Client: The target is a DUF1579 domain-containing protein from Cytophagales: MKNVKLTLLLTLIMTVTVIATNAQTQANPCDSDKVHEFDFWIGEWDVYKFGTDTLVGHNIITAVAGGCALTENWTGGGSIGNSINKYNFAKGKWQQMWVDNSGATLLIEGGYEDGKMIMENEQPRRDGKGKVKNKITWYNNSDGTVRQFWQQSIDGGKTWVVAFDGHYKKVKGSQ

The starting design is a 75-residue minibinder: MRDDLDSMSGEELRALLQYLYHPVRFDIASPRLLELAPQMMEIVERIAGGQDDSSDEEIRALIRAVLDAEDEADQ

Backbone model:
């Protein structure tokens, strides 16, 4: 009786240790609230000019690198482009690198707050006569749509020109 | 390319506008190009959506303005 109880206790301790060890080894280092802040953008999308029925492109956003990053695959308006998006824990910021068939690179960073992902940069103008600010906002809409609103400023943010305003609607049957 | 604008078909003009528009947003070269970008965006988006009602002359004039602004920006 006494030895059976000790054997059962030792077996239970070993079982708990194995379960706890497996849980730790199964933990994804990127399984945090921060990493999931951009998950609302994951999907296959038809993208319309915001406020219209004009289809301007298609975008596919998928989780990659074991859930640690998102990739984008855009086509529309003669543009073919890709991005990689991740939360950079060392900087405490979200980062995106965009590349496309024009040879362009866009490097932006920011964060998620109040249902919006906001990323920005500032870079020299090609004419060497100032800087341009880029600001892109992704709205996490409650109806399951996304708005992506890209603005640019050459006067330090006093005035802004719209570079893109897209309304993302899920492709039927792609949910 | 500027020398050929008057001889381009409507299809060629639209392809050229799409080609020129793409880098303008990502390679901001001048205030003039940034001013032109919304007009380019409107037409390119309508072309992509099959709803383009722009005339060939409107597109040709816009392309000429863009090329002039790019030449100025490359000074």
């Amino acid at each position: 009786m006494k030895n059976v109880k000790l054997t059962l206790l030792l077996t239970l301790i070993m079982t708990v240790t194995v379960i706890a060890t497996n849980a730790q080894t199964q933990a994804n280092p990127c399984d945090s609230d921060k990493v999931h802040e951009f998950d609302f953008w994951i999907g296959e999308w038809d993208v319309y000019k915001f406020g219209t029925d004009t289809l301007v492109g298609h975008n596919i956003i998928t989780a990659v690198a074991g859930g640690c990053a998102l990739t984008e695959n855009w086509t529309g308006g003669g543009s073919i482009g890709n991005s990689i998006n991740k939360y950079n824990f060392a900087k405490g910021k979200w980062q995106q690198m965009w590349v496309d068939n024009s040879g362009a690179t866009l490097l932006i960073e920011g964060g998620y707050e109040d249902g919006k992902m906001i990323m920005e940069n500032e870079q020299p103008r090609r004419d060497g006569k100032g800087k341009v600010k880029n600001k892109i906002t992704w709205y996490n809409n409650s109806d399951g749509t996304v708005r992506q609103f890209w603005q640019q400023s050459i006067d330090g943010g006093k005035t802004w020109v719209v570079a893109f305003d897209g309304h993302y609607k899920k492709v039927k049957g792609s949910q | 390319m500027r020398d050929d604008l008057d001889s381009m078909s409507g299809e060629e003009l639209r392809a050229l506008l799409q080609y020129l528009y793409h880098p303008v947003r990502f390679d901001i070269a001048s205030p003039r190009l940034l001013e032109l970008a919304p007009q380019m965006m409107e037409i390119v988006e309508r072309i992509a959506g099959g709803q383009d009602d722009s005339s060939d002359e409107e597109i040709r004039a816009l392309i000429r303005a863009v090329l002039d602004a790019e030449d100025e920006a490359d000074q």

What is the site like?

Consultant: The target's strands offer nonpolar side chains such as Trp98, Leu106, Trp150 and Val161, while its loops carry Ser102, Arg125, Arg126, Asp127 and Ile154. Every structure and outcome here is predicted rather than measured. Each design is compared with the template, the best design so far.

Client: What about binder Tyr21 to Leu in helix 2, with Pro31 to Ala in helix 3?

Consultant: The starting binder cannot be placed reliably on the target, so its contacts are unknown. This design scores below it and also lacks a settled position, so neither edit can be singled out.

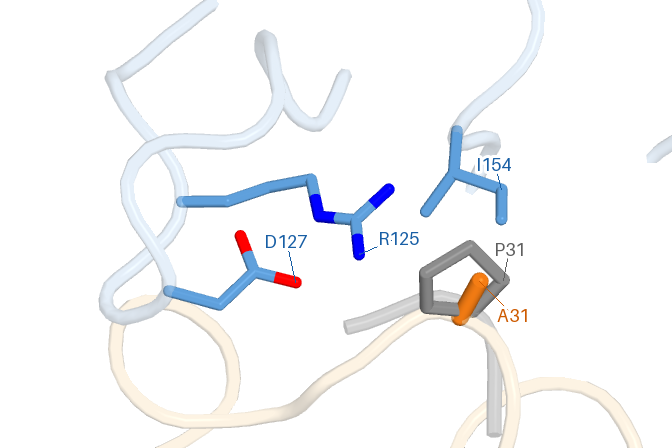
Pro31 to Ala, with the old side chain gray, the new one orange, and target Arg125, Asp127 and Ile154 blue. Each close-up shows one of several predicted models, with close polar atoms joined by dashes; the discussion ignores those that don't recur across predictions.

Client: And Asp74 to Trp, in helix 4?

Consultant: It underperforms in silico. Trading an acid for a large aromatic ring leaves the placement uncertain.

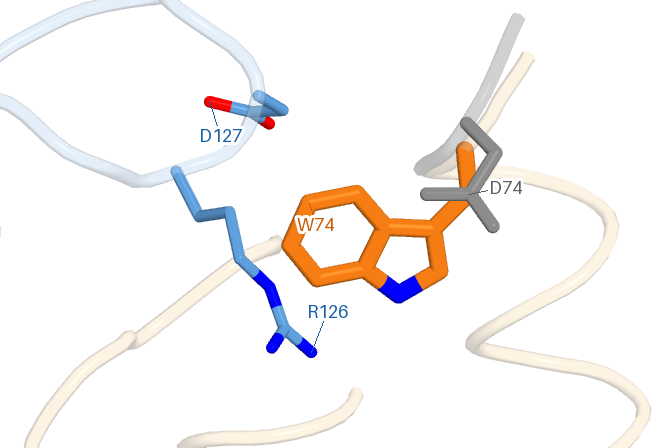
Asp74 to Trp, with target Arg126 and Asp127.

Client: Asp27 to Ser, in the loop after helix 2?

Consultant: By the model, that is less likely to bind. The loop loses a charge, but no dependable contacts explain the result.

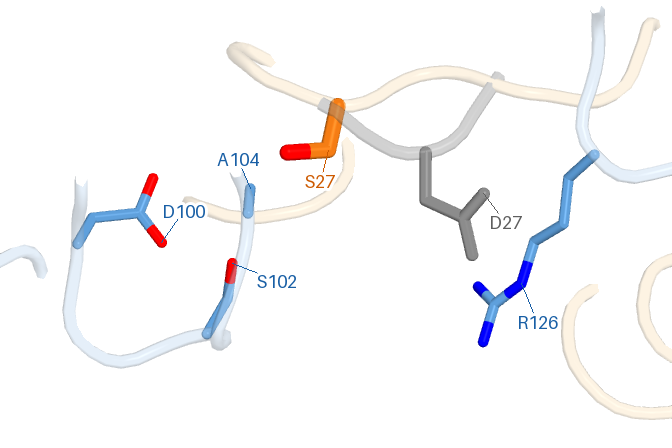
Asp27 to Ser, with target Asp100, Ser102 and Arg126.

Client: How does Leu34 to His fare, in helix 3?

Consultant: It scores below the template. Histidine is more polar than leucine, though what it faces is unclear.

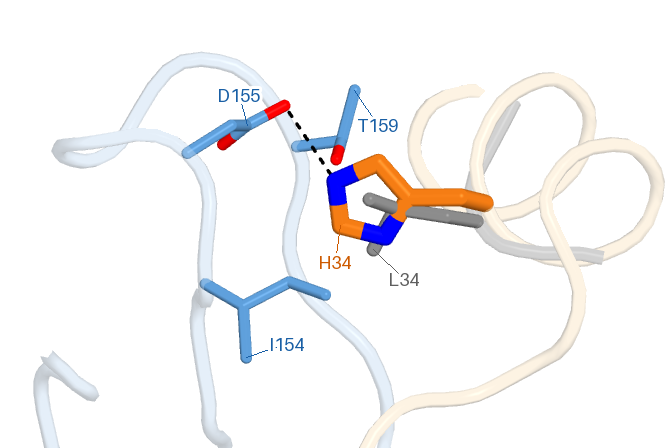
Leu34 to His, the old binder overlaid on the new pose, with target Ile154, Asp155 and Thr159.

Client: Ala29 to Ser, in the loop?

Consultant: This design underperforms in silico, and the added hydroxyl has no identifiable partner.

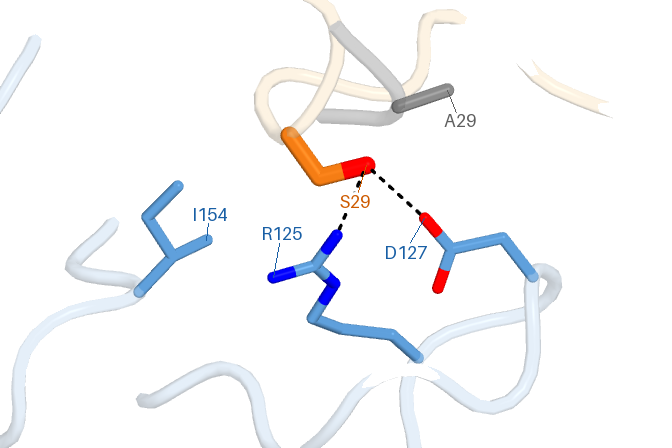
Ala29 to Ser in overlay, with target Arg125, Asp127 and Ile154.

Client: What of Met41 to Ile, in helix 3?

Consultant: The model makes it less likely to bind. Isoleucine branches near the backbone and may suit a helix less well, but that is only an inference.

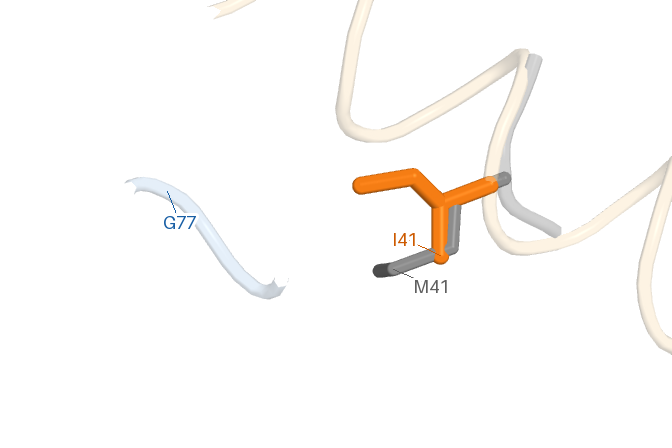
Met41 to Ile in overlay, with target Gly77.

Client: Two loop edits together, Asp27 to Thr and Ala29 to Val?

Consultant: The pair scores below the template. With the binder still unplaced, the cause stays open.

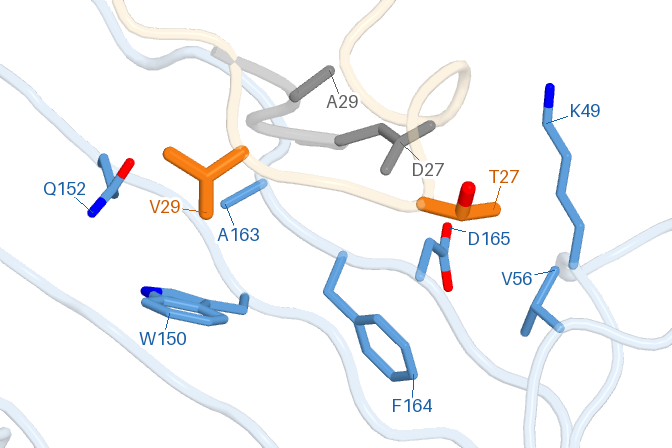
Asp27 to Thr and Ala29 to Val in overlay, with target Trp150, Gln152 and Ala163.

Client: Gln51 to Ala, in the loop after helix 3?

Consultant: In silico it underperforms, with no trustworthy interface to show why losing the amide matters.

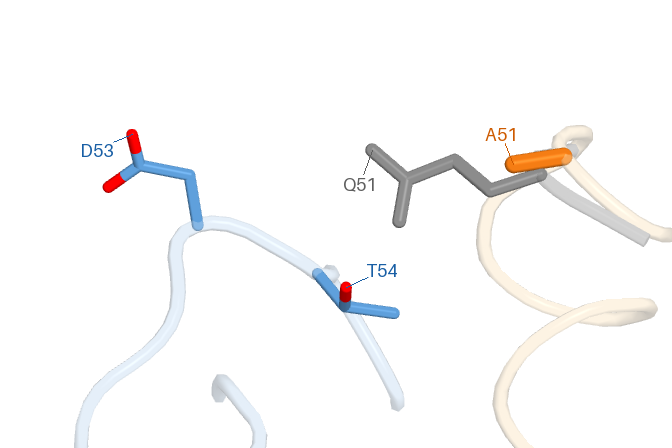
Gln51 to Ala, with target Asp53 and Thr54.

Client: Pro23 to Ala in helix 2, plus Ile28 to Ala in the following loop?

Consultant: Binding is less likely, by the model. Both edits trim nonpolar surface, but their effects cannot be separated.

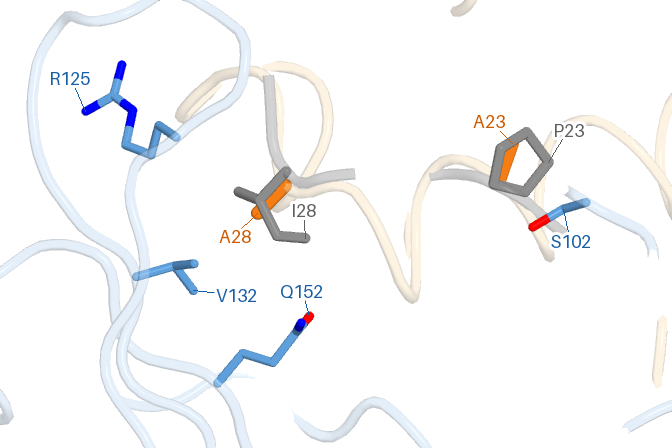
Pro23 to Ala and Ile28 to Ala, with target Ser102, Val132 and Gln152.

Client: And Pro31 to Leu?

Consultant: That scores below the template. A larger hydrophobic side chain here yields no definite binding mode.

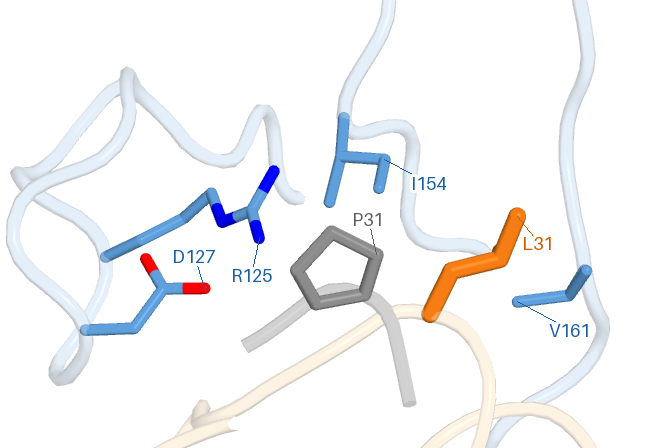
Pro31 to Leu, with target Arg125, Ile154 and Val161.

Client: Asp74 to Thr?

Consultant: It underperforms in silico. Both threonine and tryptophan remove the negative charge here, so that charge may be useful.

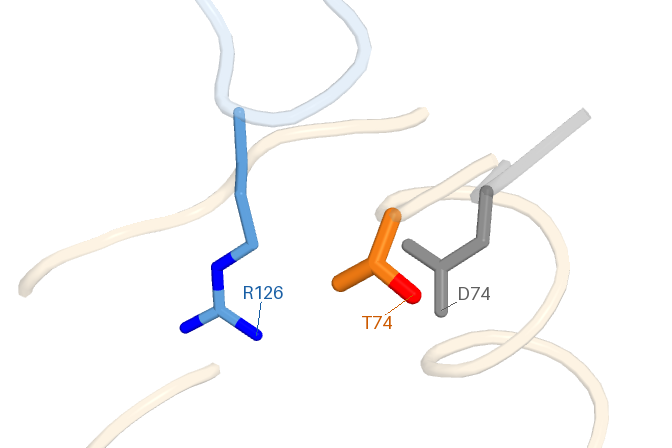
Asp74 to Thr, with target Arg126.

Client: What about Leu34 to Tyr with Met41 to Leu, both in helix 3?

Consultant: The template is still the starting design, so neither old residue has known partners. This design scores above it and becomes the template.

The binder now has a defined position. Its Tyr34 hydrogen-bonds to the backbone of target Gln152 and lies against Gln152, Ser153, Ile154 and Val161, while its Leu41 meets target Ala163. Tyrosine plausibly suits this patch because the ring covers nonpolar surface and the hydroxyl can reach exposed backbone. The edits arrive together, however, so neither earns the credit alone.

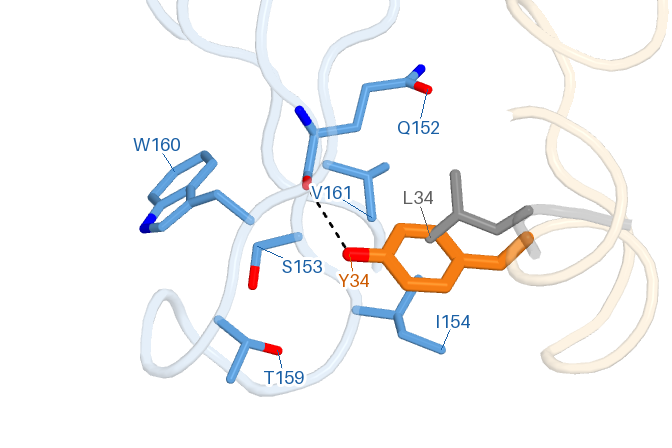
Leu34 to Tyr, with target Gln152, Ser153, Ile154 and Val161.

Client: How about Pro31 to Glu?

Consultant: In the template, Pro31 rests against target Arg125 and Ile154. The design is far more likely to bind, by the model, and the edit is carried forward.

Glu31 keeps only the Ile154 contact, so the contacts do not explain so large a gain. An acid may suit the start of helix 3 or the target's nearby arginines, although no salt bridge appears for it. The alanine and leucine edits here belong to the earlier template, so they are not a direct comparison.

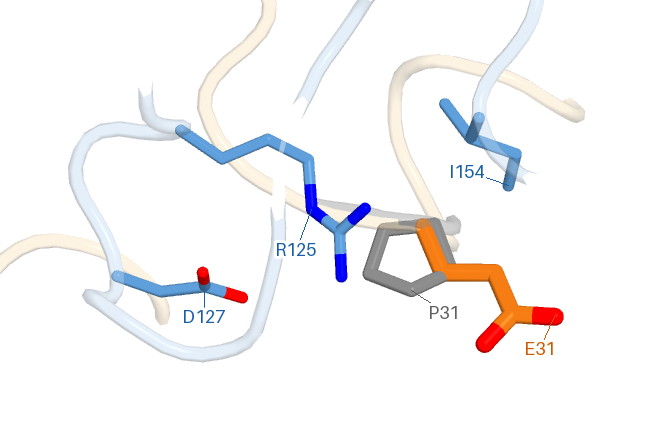
Pro31 to Glu, with target Arg125, Asp127 and Ile154.

Client: His22 to Asn, in helix 2?

Consultant: His22 touches target Ser79. The design scores far below the template and is dropped. The binder no longer has a reliable placement, which suggests that the shorter amide cannot reproduce the ring's fit or hydrogen-bonding geometry.

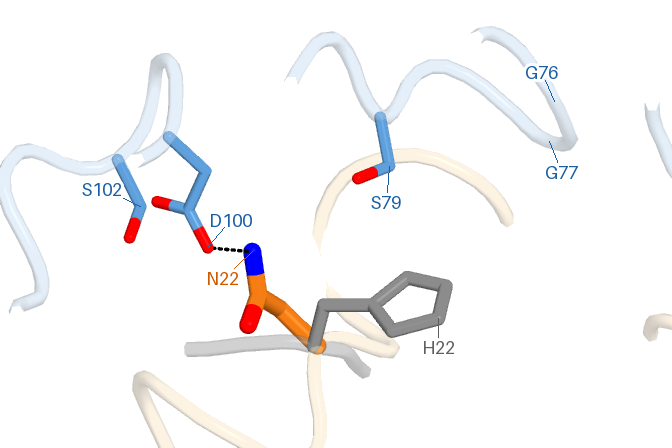
His22 to Asn, with target Gly77, Ser79 and Asp100.

Client: And its neighbor, Pro23 to Arg?

Consultant: Pro23 sits against target Ser102. This design outperforms the template in silico and replaces it.

Arg23 keeps that contact, and binder Tyr19 now reaches Ser102 too. Meanwhile, binder Arg25 loses its packing against target Ala163, and binder Glu70 loses a salt bridge to target Arg126. Removing proline may let helix 2 settle differently. Alanine also removes it, but that design has a second edit and an earlier template, so it cannot test the idea.

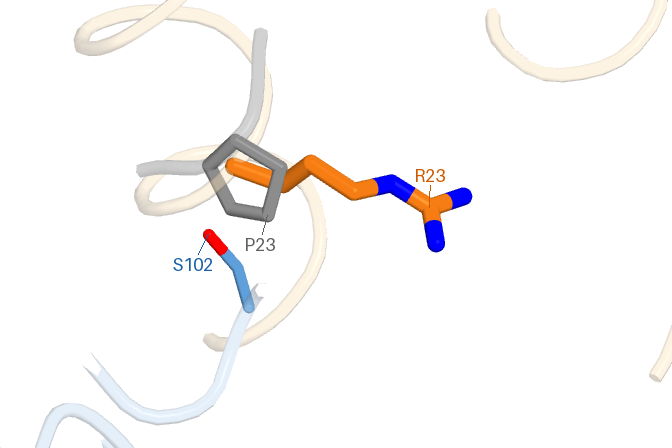
Pro23 to Arg, with target Ser102.

Client: Gln51 to Glu?

Consultant: Gln51 has no lasting contact with the target. The design scores about level with the template, which stays. Glu51 finds no steady partner either, probably because this loop lies outside the interface.

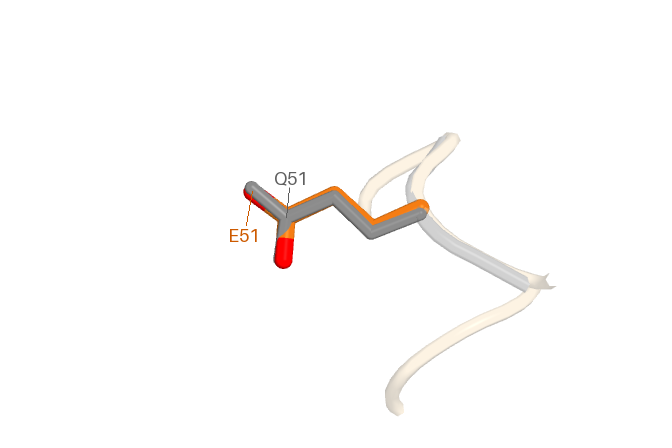
Gln51 to Glu, with no target residue near enough to draw.

Client: Phe26 to Gln in helix 2, with Glu45 to Asp in helix 3?

Consultant: Phe26 nestles among target Trp98, Ala104, Leu106 and Trp150, and Glu45 forms a salt bridge with target Lys49. By the model, the design is about as likely to bind, so the template is unchanged.

Gln26 touches target Asp100 and Trp150, while Asp45 keeps the salt bridge. The new contact with a polar residue may offset the lost hydrophobic packing, though one edit could also mask the other.

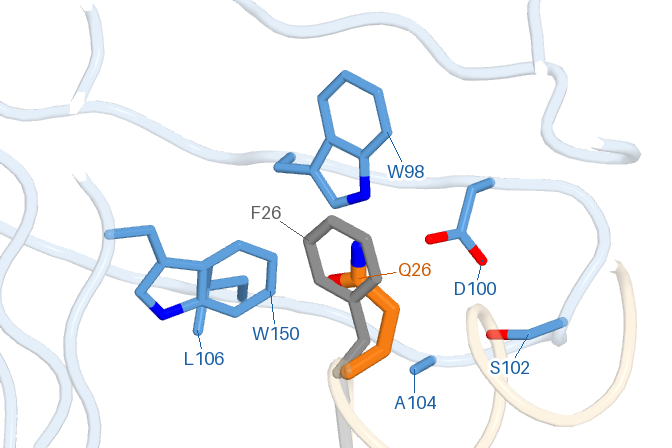
Phe26 to Gln, with target Trp98, Asp100, Leu106 and Trp150.

Client: Which design is best overall?

Consultant: The one combining Pro23 to Arg, Pro31 to Glu, Leu34 to Tyr and Met41 to Leu. It scores far above the start and has a confidently predicted interface: MRDDLDSMSGEELRALLQYLYHRVRFDIASERLYELAPQMLEIVERIAGGQDDSSDEEIRALIRAVLDAEDEADQ

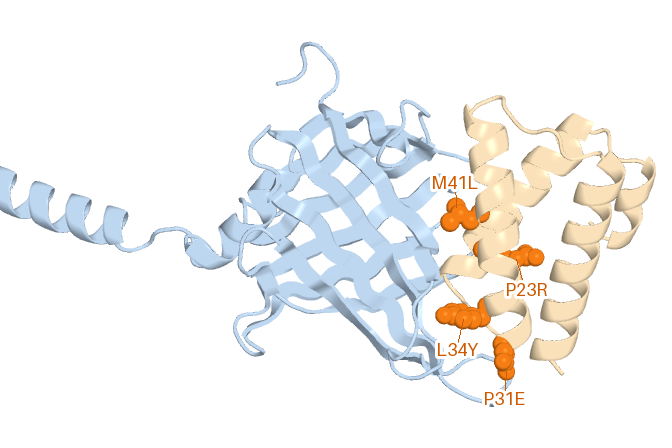
The whole final complex, with the target pale blue, the binder pale orange and side chains that differ from the start as orange spheres.

Client: So what does this target want from a binder?

Consultant: On binder helix 2, the predictions favor His22, which in the best design hydrogen-bonds to target Ser79 and Asp100, and arginine over proline at 23. Binder Tyr21 and Arg25 hydrogen-bond to the backbone of target Ala163. Binder Phe26 covers the target's tryptophan patch, though glutamine is tolerated alongside Asp45.

On helix 3, they favor glutamate at 31 beside target Ile154, tyrosine at 34 along target Gln152 to Ile154 together with leucine at 41 on target Ala163, and an acid at 45 for target Lys49.

In the connecting loop, binder Ile28 contacts target Val132 and Gln152, and the backbone of Ala29 pairs with that of target Arg126 and Asp127. Binder Asp27 and Asp74 both form salt bridges with Arg126.

The predictions argue most clearly against asparagine at 22. They also discourage removing the acids at 27 and 74, though that evidence comes from designs whose placement is uncertain.